The nanobody covers a patch of strands and adjoining loops on bacterial ferrous iron transport protein A, where exposed valines lie among polar and charged side chains. All structures and binding effects here are computed predictions, with nothing measured.

Target sequence: MDRISIIDLKKGEQAVIVSHHGGRVFERRMSSLGLRPNAVIKKISSQLFRGPVTVQVGNSQVALGHGMARRIYVERIGNE

Starting nanobody, numbered sequentially rather than by an antibody scheme: QVQLQESGGGLVQPGGSLRLSCSASGSIRSINNAGWYRQALGKQRELVANILSSGNTYYIDSVKGRFTISRDNAKNMVYLQMNSLKPEDTAVYFCNAYIKLRDPSRPDEDYWGQGTQVTVSS

Predicted complex (target, then binder):
């Protein structure tokens, strides 16, 4: 599986955003947060039971609700 | 200083081809992932294609089958071959890359070129 949702990314893993599944309004919102295609993210934390997911984009951290996070697809890259 | 420089833009008739090149220079250890964005007059910048360090490529639907992104890691080059060009492809094309710097105290950084104009008209 090359492409996974941010939900399935493990804590500490880096990945490249390859697509959004949510239409133009969703894509615009994610892009305004820096979560655009070809952006590199690192998963910082997630909460159990469908809680928010925090990712690092550049020097900023962005907290995403579970519903938003599950619509962002990534491909993992190495941590080193 | 790291710099991305695009080249290969120009004026072409519908159905024509252009090849864009993006040269990354400076104290670069490697290019991680790279892509091409375009911005037409009065519109938002949109991804056209990207290529990951794995070699996997992604394209927006409107360019699939017509555009091919590629890279040459030894030369720190990224390319976009654009075939069967249409007037709707008219835009400024920007190279974007996440680059690992030789200085290990610096994380991967997002770099953009200045853009190259592509104009498709009869």
């Amino acid at each position: 599986m090359d492409r996974i949702s941010i939900i399935d990314l493990k804590k500490g893993e880096q990945a490249v955003i390859v697509s959004h599944h949510g239409g133009r309004v969703f894509e615009r919102r994610m892009s305004s947060l820096g979560l655009r295609p070809n952006a590199v993210i690192k998963k910082i934390s997630s909460q159990l039971f469908r809680g928010p997911v925090t990712v690092q984009v550049g020097n900023s951290q962005v907290a995403l609700g579970h519903g938003m996070a599950r619509r962002i697809y990534v491909e993992r890259i190495g941590n080193e | 200083q790291v710099q991305l420089q695009e080249s290969g833009g120009g004026l072409v008739q519908p159905g024509g081809s252009l090849r864009l090149s993006c040269s990354a220079s400076g104290s670069i250890r490697s290019i991680n992932n790279a892509g091409w964005y375009r911005q037409a007059l009065g519109k938002q910048r949109e991804l056209v294609a990207n290529i990951l360090s794995s070699g996997n490529t992604y394209y927006i639907d409107s360019v699939k089958g017509r555009f091919t992104i590629s890279r040459d890691n030894a030369k720190n080059m990224v390319y976009l071959q654009m075939n069967s060009l249409k007037p709707e492809d008219t835009a400024v094309y920007f190279c974007n890359a996440y680059i690992k710097l030789r200085d290990p105290s610096r994380p991967d950084e997002d770099y953009w070129g200045q853009g190259t104009q592509v104009t498709v008209s009869s």

Initially, the binder's CDR2 lies over target V16, V18 and E75, its CDR3 meets target R36, N38 and V40, and its framework rests against target R36 and P37.

According to the structural model, S54->G/N56->R greatly decreases binding. Both original CDR2 residues hydrogen-bond to target E75. Glycine has no side chain to offer, and although arginine could in principle pair with glutamate, the variant has no reliable placement on the target.

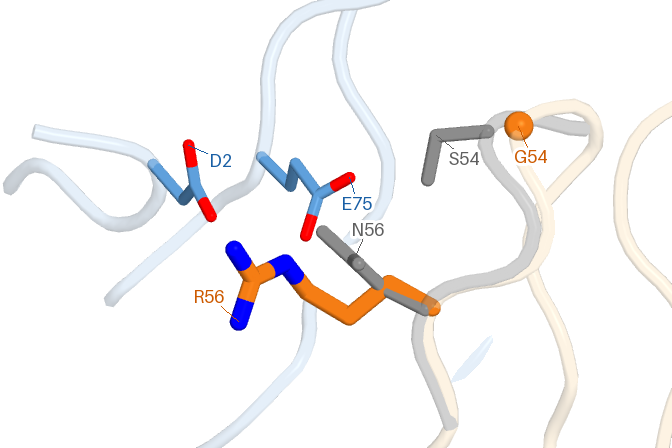
S54->G/N56->R overlaid on the earlier pose near target D2 and E75, with old side chains gray, new ones orange and target residues blue. The close-ups each come from a single predicted structure, whose polar contacts are dashed; the text counts only contacts that most of the models share.

S53->K/Y58->T/Y98->E, placed in the running best, shifts predicted binding very unfavorably. Binder S53 has no steady contact, but Y58 covers target V18 and bonds to E75, while Y98 leans on target V40. Losing both rings, and putting a charge beside a valine, may explain why the docking becomes uncertain.

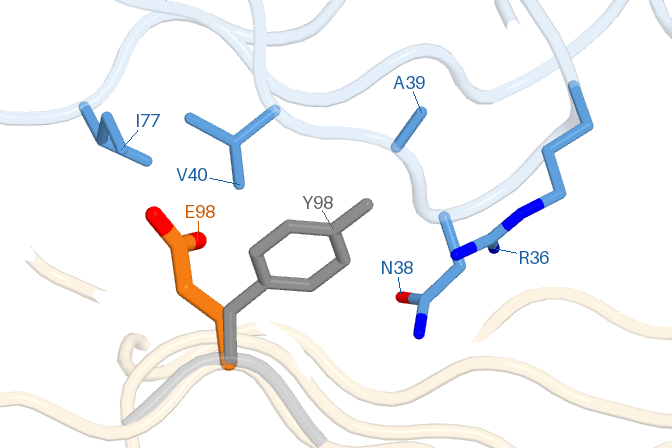
Y98->E overlaid on the earlier pose near target R36, N38 and V40.

The predicted affinity of N32->Q/S54->D/Y58->S comes out far behind the running best, with no dependable pose. Binder N32 only grazes target I77, so I suspect the CDR2 mutations: aspartate puts a like charge beside target E75, and serine cannot match the tyrosine's reach to V18 and E75.

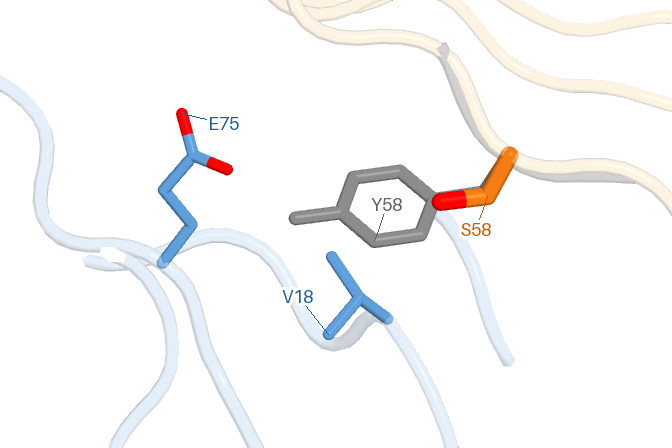
Y58->S overlaid on the earlier pose near target V18 and E75.

N56->L/D110->N probably leaves the binder holding the target much less tightly. Leucine cannot keep binder N56's hydrogen bond to target E75, and asparagine lacks the charge for D110's salt bridge to target R36. No convincing complex emerges, and either loss could be responsible.

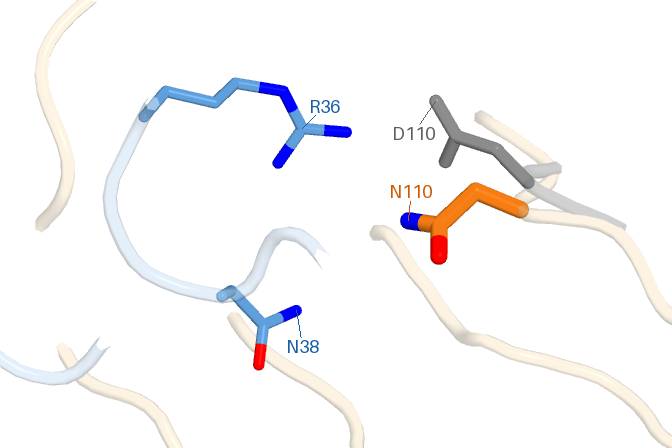
D110->N overlaid on the earlier pose near target R36 and N38.

In the model, N32->R/G35->S increases binding, and this CDR1 pair becomes the running best. The arginine brushes target Q14, V40 and E80 as well as I77, while the serine turns a glancing contact with target N38 into a snug fit and a hydrogen bond. Binder Y98 gains a bond to the target's V40 backbone, and Y37 loses its bond to target R36. The two mutations cannot be credited separately.

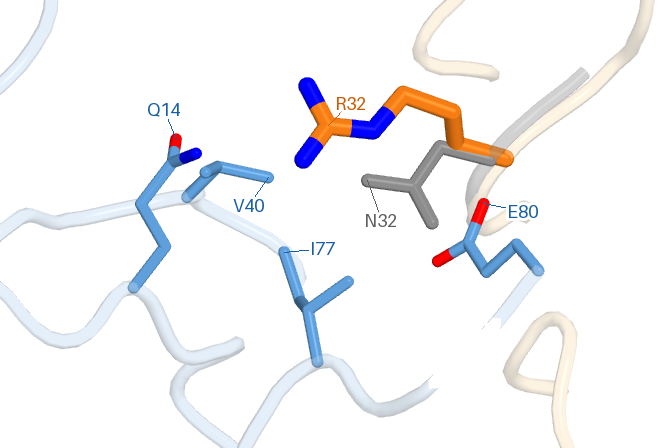
N32->R with target Q14, V40, I77 and E80.

Added to the running best, S53->K/Y98->V/E109->L shifts predicted binding favorably, and all three are carried forward. In CDR3, V98 gives up the tyrosine's contacts with target A39 and the V40 backbone but nestles against V16 and V40, a good hydrophobic match. Binder K53 and L109 newly skim target E75 and V40, respectively.

The pose also moves. Binder R32 now forms a salt bridge with target E75 and bonds to the R76 backbone, and binder Y37 rests against target R36, while binder N33 loses its hydrogen bonds to target N38. The gain may belong to this whole rearrangement.

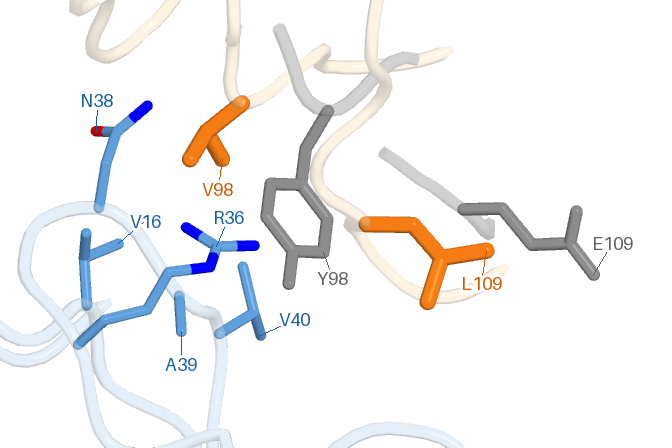
Y98->V/E109->L with target V16, A39 and V40.

Set against the running best, N33->T comes out far behind in computed affinity. Locally it looks attractive, since the CDR1 threonine keeps the contact with target V16 and adds a hydrogen bond to N38. But neighboring binder R32 loses its hold on target E75 and R76, which plausibly outweighs the new contacts.

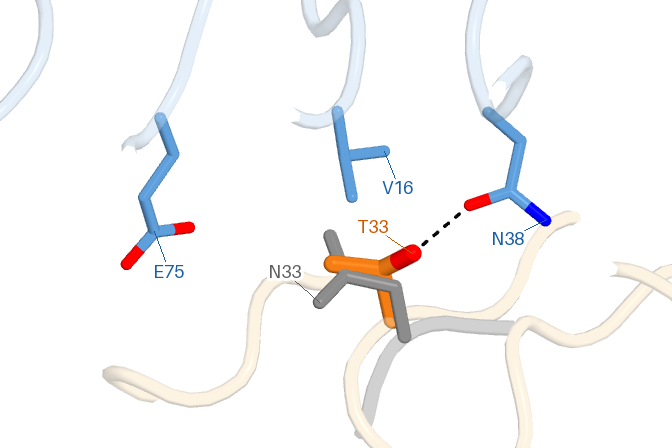
N33->T with target V16, N38 and E75.

R32->K/D108->E likely leaves the binder attached less tightly. Binder position 108, in CDR3, touches target I77 with either acid. The lysine, however, merely grazes target E80, abandoning the arginine's contacts with E75, R76 and I77. Positive charge alone seems insufficient, perhaps because the broad guanidinium group can engage several partners together.

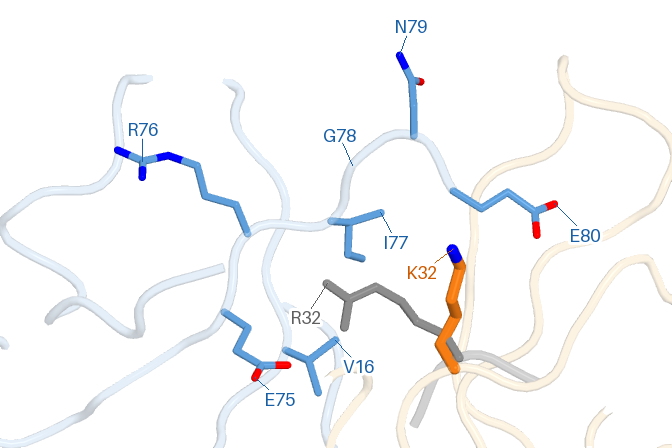
R32->K with target E75, R76, I77 and E80.

The model has L52->D/N96->S decreasing binding sharply, with no trustworthy pose. Binder L52 lies against target V18 and E75, an unwelcoming place for an acid. Binder N96, at the base of CDR3, hydrogen-bonds to target R36 and N38, and serine may be too short to reach both.

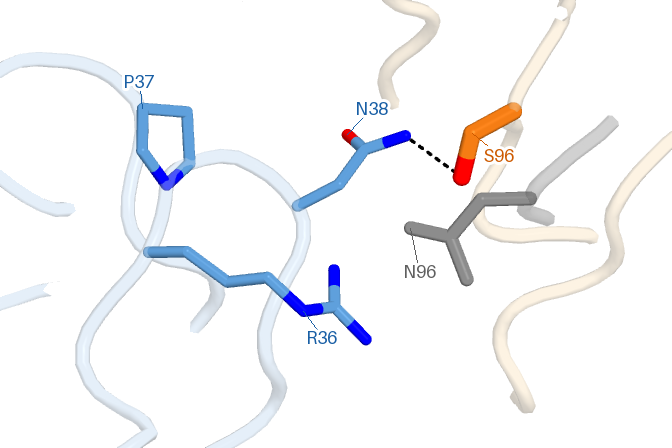
N96->S with target R36, P37 and N38.

Placing S35->Q in the running best moves predicted binding strongly in the unfavorable direction. The binder's serine sits directly against target N38, and with glutamine the complex no longer settles. Since both glycine and serine are accommodated, I infer that the space suits only a small residue.

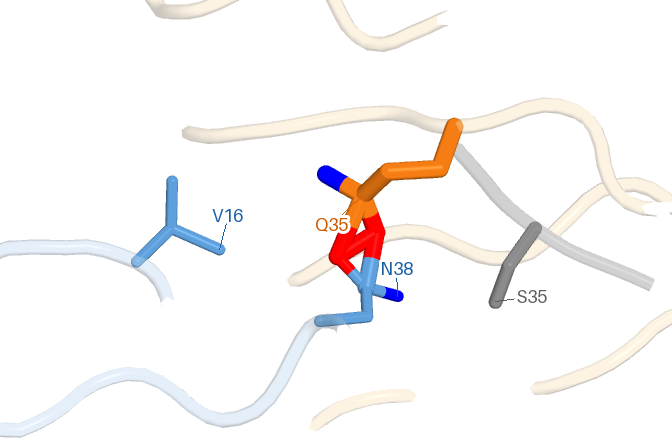
S35->Q with target V16 and N38.

The modelled affinity of K53->N/P107->Y comes out about even with the running best, which is retained. Binder position 53 stays marginal, brushing target E80 as well as E75. The CDR3 tyrosine lies more fully against target Q14 than proline does, and binder D110 gains contact with target V40, but the extra contact brings no clear benefit.

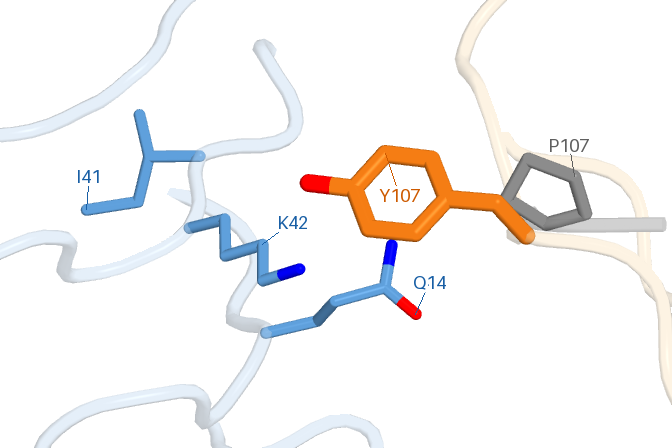
P107->Y with target Q14, I41 and K42.

D108->A probably leaves the binder gripping more tightly, and it joins the running best. Alanine keeps the contact with target I77, its backbone now hydrogen-bonds to target Q14, and binder D110 settles against target V40. A methyl group is presumably a better neighbor for isoleucine than a carboxylate, which is costly to strip of water.

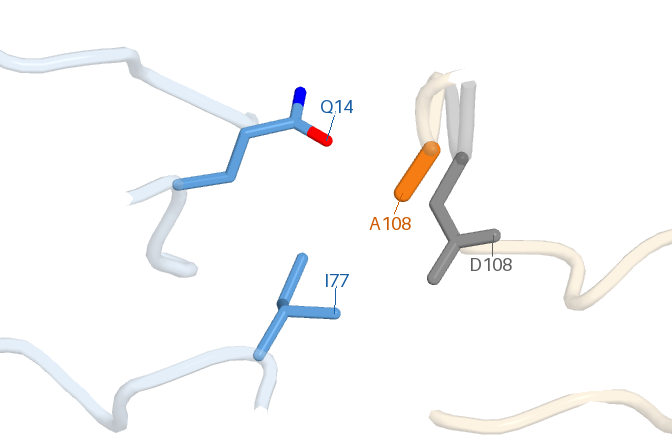
D108->A with target Q14 and I77.

According to the model, D110->N alone greatly decreases binding. The binder's aspartate pairs with target R36 and bonds to the V40 backbone, whereas asparagine bonds only to the target's N38 backbone. Binder N96 and W112 also let go of target R36, and A108 of target Q14, although K100 gains a bond to the target's E80 backbone. With side-chain size nearly unchanged, the charge appears to organize this region.

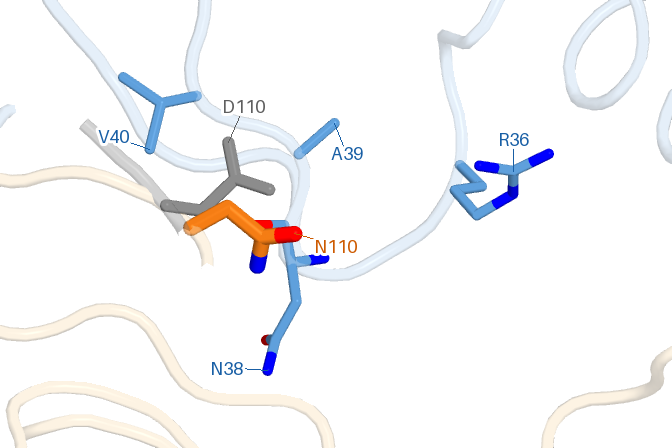
D110->N with target R36, N38 and V40.

In the running best, R29->H/A34->V shifts predicted binding unfavorably. Both are in CDR1: histidine loses the arginine's faint contact with target E80, and valine, like alanine, only just reaches target N38. These small differences do not clearly explain the decline.

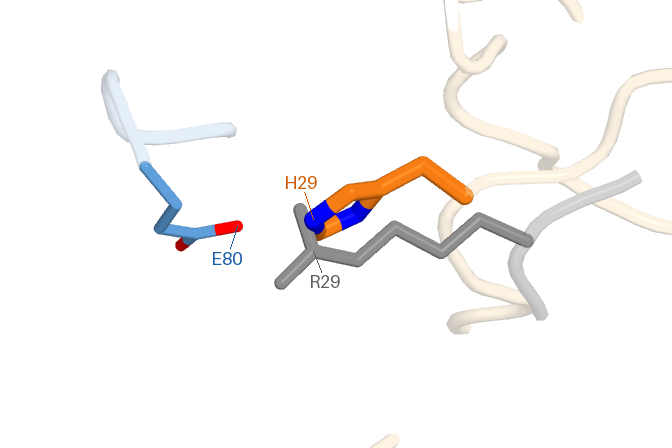
R29->H with target E80.

For L109->E/D110->N, computed affinity falls far behind the running best. Binder position 109 skims target V40 either way, while the salt bridge to target R36 disappears again, along with binder N96's bond to that arginine. An acid placed next door apparently cannot stand in for D110.

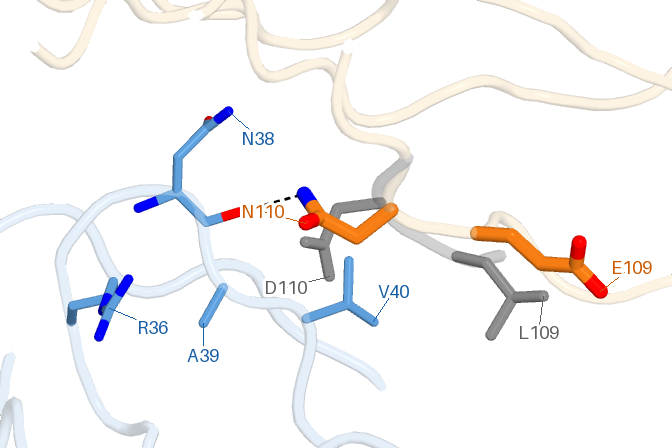
L109->E/D110->N with target R36, N38 and V40.

A34->N/L52->Y is expected to leave the binder holding on far less tightly. Binder A34 lightly touches target N38, and L52 rests on target V18. Both replacements are larger and more polar, so crowding is plausible, but the pose is too uncertain to show it.

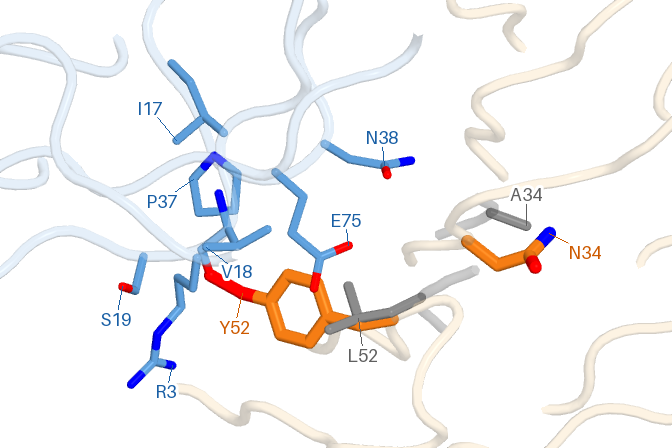
A34->N/L52->Y with target V18, N38 and E75.

The structural model shows K100->E/D110->T decreasing binding steeply. Reversing the charge at binder position 100 in CDR3 removes a salt bridge to target E80. Threonine at 110 loses the one to target R36 and, like asparagine, turns to the N38 backbone. Binder R32 also parts from target E75, so the charge pairing unravels across the site.

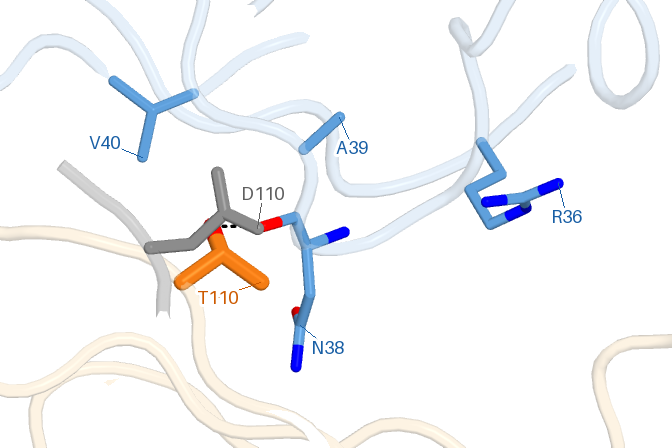
D110->T with target R36, N38 and V40.

Introduced into the running best, L52->R/V98->L shifts predicted binding very unfavorably and yields no credible placement. Arginine brings a long, charged chain to target V18, while leucine changes the shape that fits against target V16 and V40. Either could upset these hydrophobic contacts.

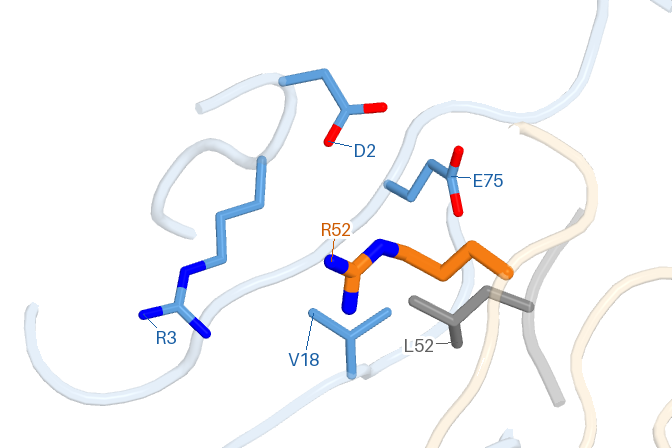
L52->R with target D2, R3, V18 and E75.

The predicted affinity of L52->Y/L109->I comes out well behind the running best. Isoleucine grazes target V40 much as leucine does. The tyrosine keeps target V18 and reaches M1, but binder N33 loses target V16 and D110 loses its close fit against target V40. The larger ring may be levering the binder out of position.

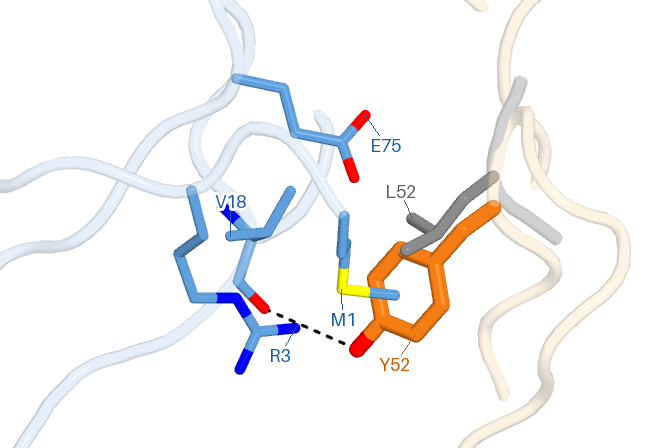
L52->Y with target M1, R3, V18 and E75.

The overall best design carries N32->R/G35->S/S53->K/Y98->V/D108->A/E109->L. It is predicted to bind far better than the starting nanobody, although confidence in its interface is only moderate.

Final sequence: QVQLQESGGGLVQPGGSLRLSCSASGSIRSIRNASWYRQALGKQRELVANILKSGNTYYIDSVKGRFTISRDNAKNMVYLQMNSLKPEDTAVYFCNAVIKLRDPSRPALDYWGQGTQVTVSS

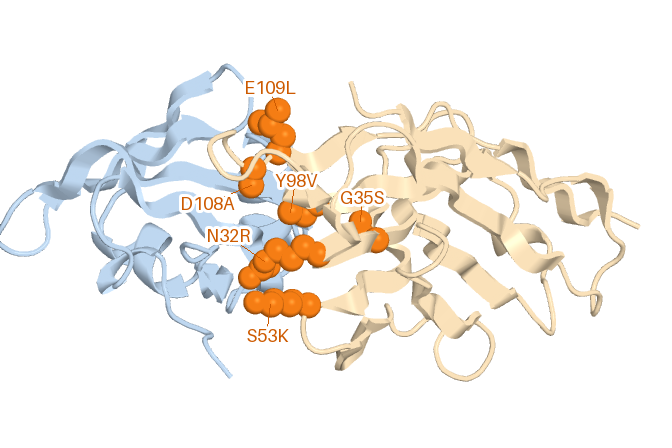
The final complex, with the target pale blue, the binder pale orange and side chains that differ from the start as orange spheres.

For this target, the predictions favor precisely placed charges around a compact hydrophobic contact. The clearest preference is for aspartate at binder position 110, facing target R36 and supported by binder N96, Y37 and W112. Arginine at binder 32 engages target E75, R76 and I77, and lysine at 100 pairs with target E80. Target N38 is best served by a small serine at binder 35 and the amide at 96.

The target's V16, V18 and V40 suit modest aliphatic side chains, namely binder L52 and V98, though the evidence there comes from combined mutations. Alanine at binder 108 is favored over an acid beside target I77, and asparagine over threonine at 33.

The models argue against neutralizing binder D110, enlarging position 35, or putting charge or an aromatic ring at 52. They also discourage trading an established salt bridge for a new local hydrogen bond, since a mutation that looks good in place can cost contacts elsewhere.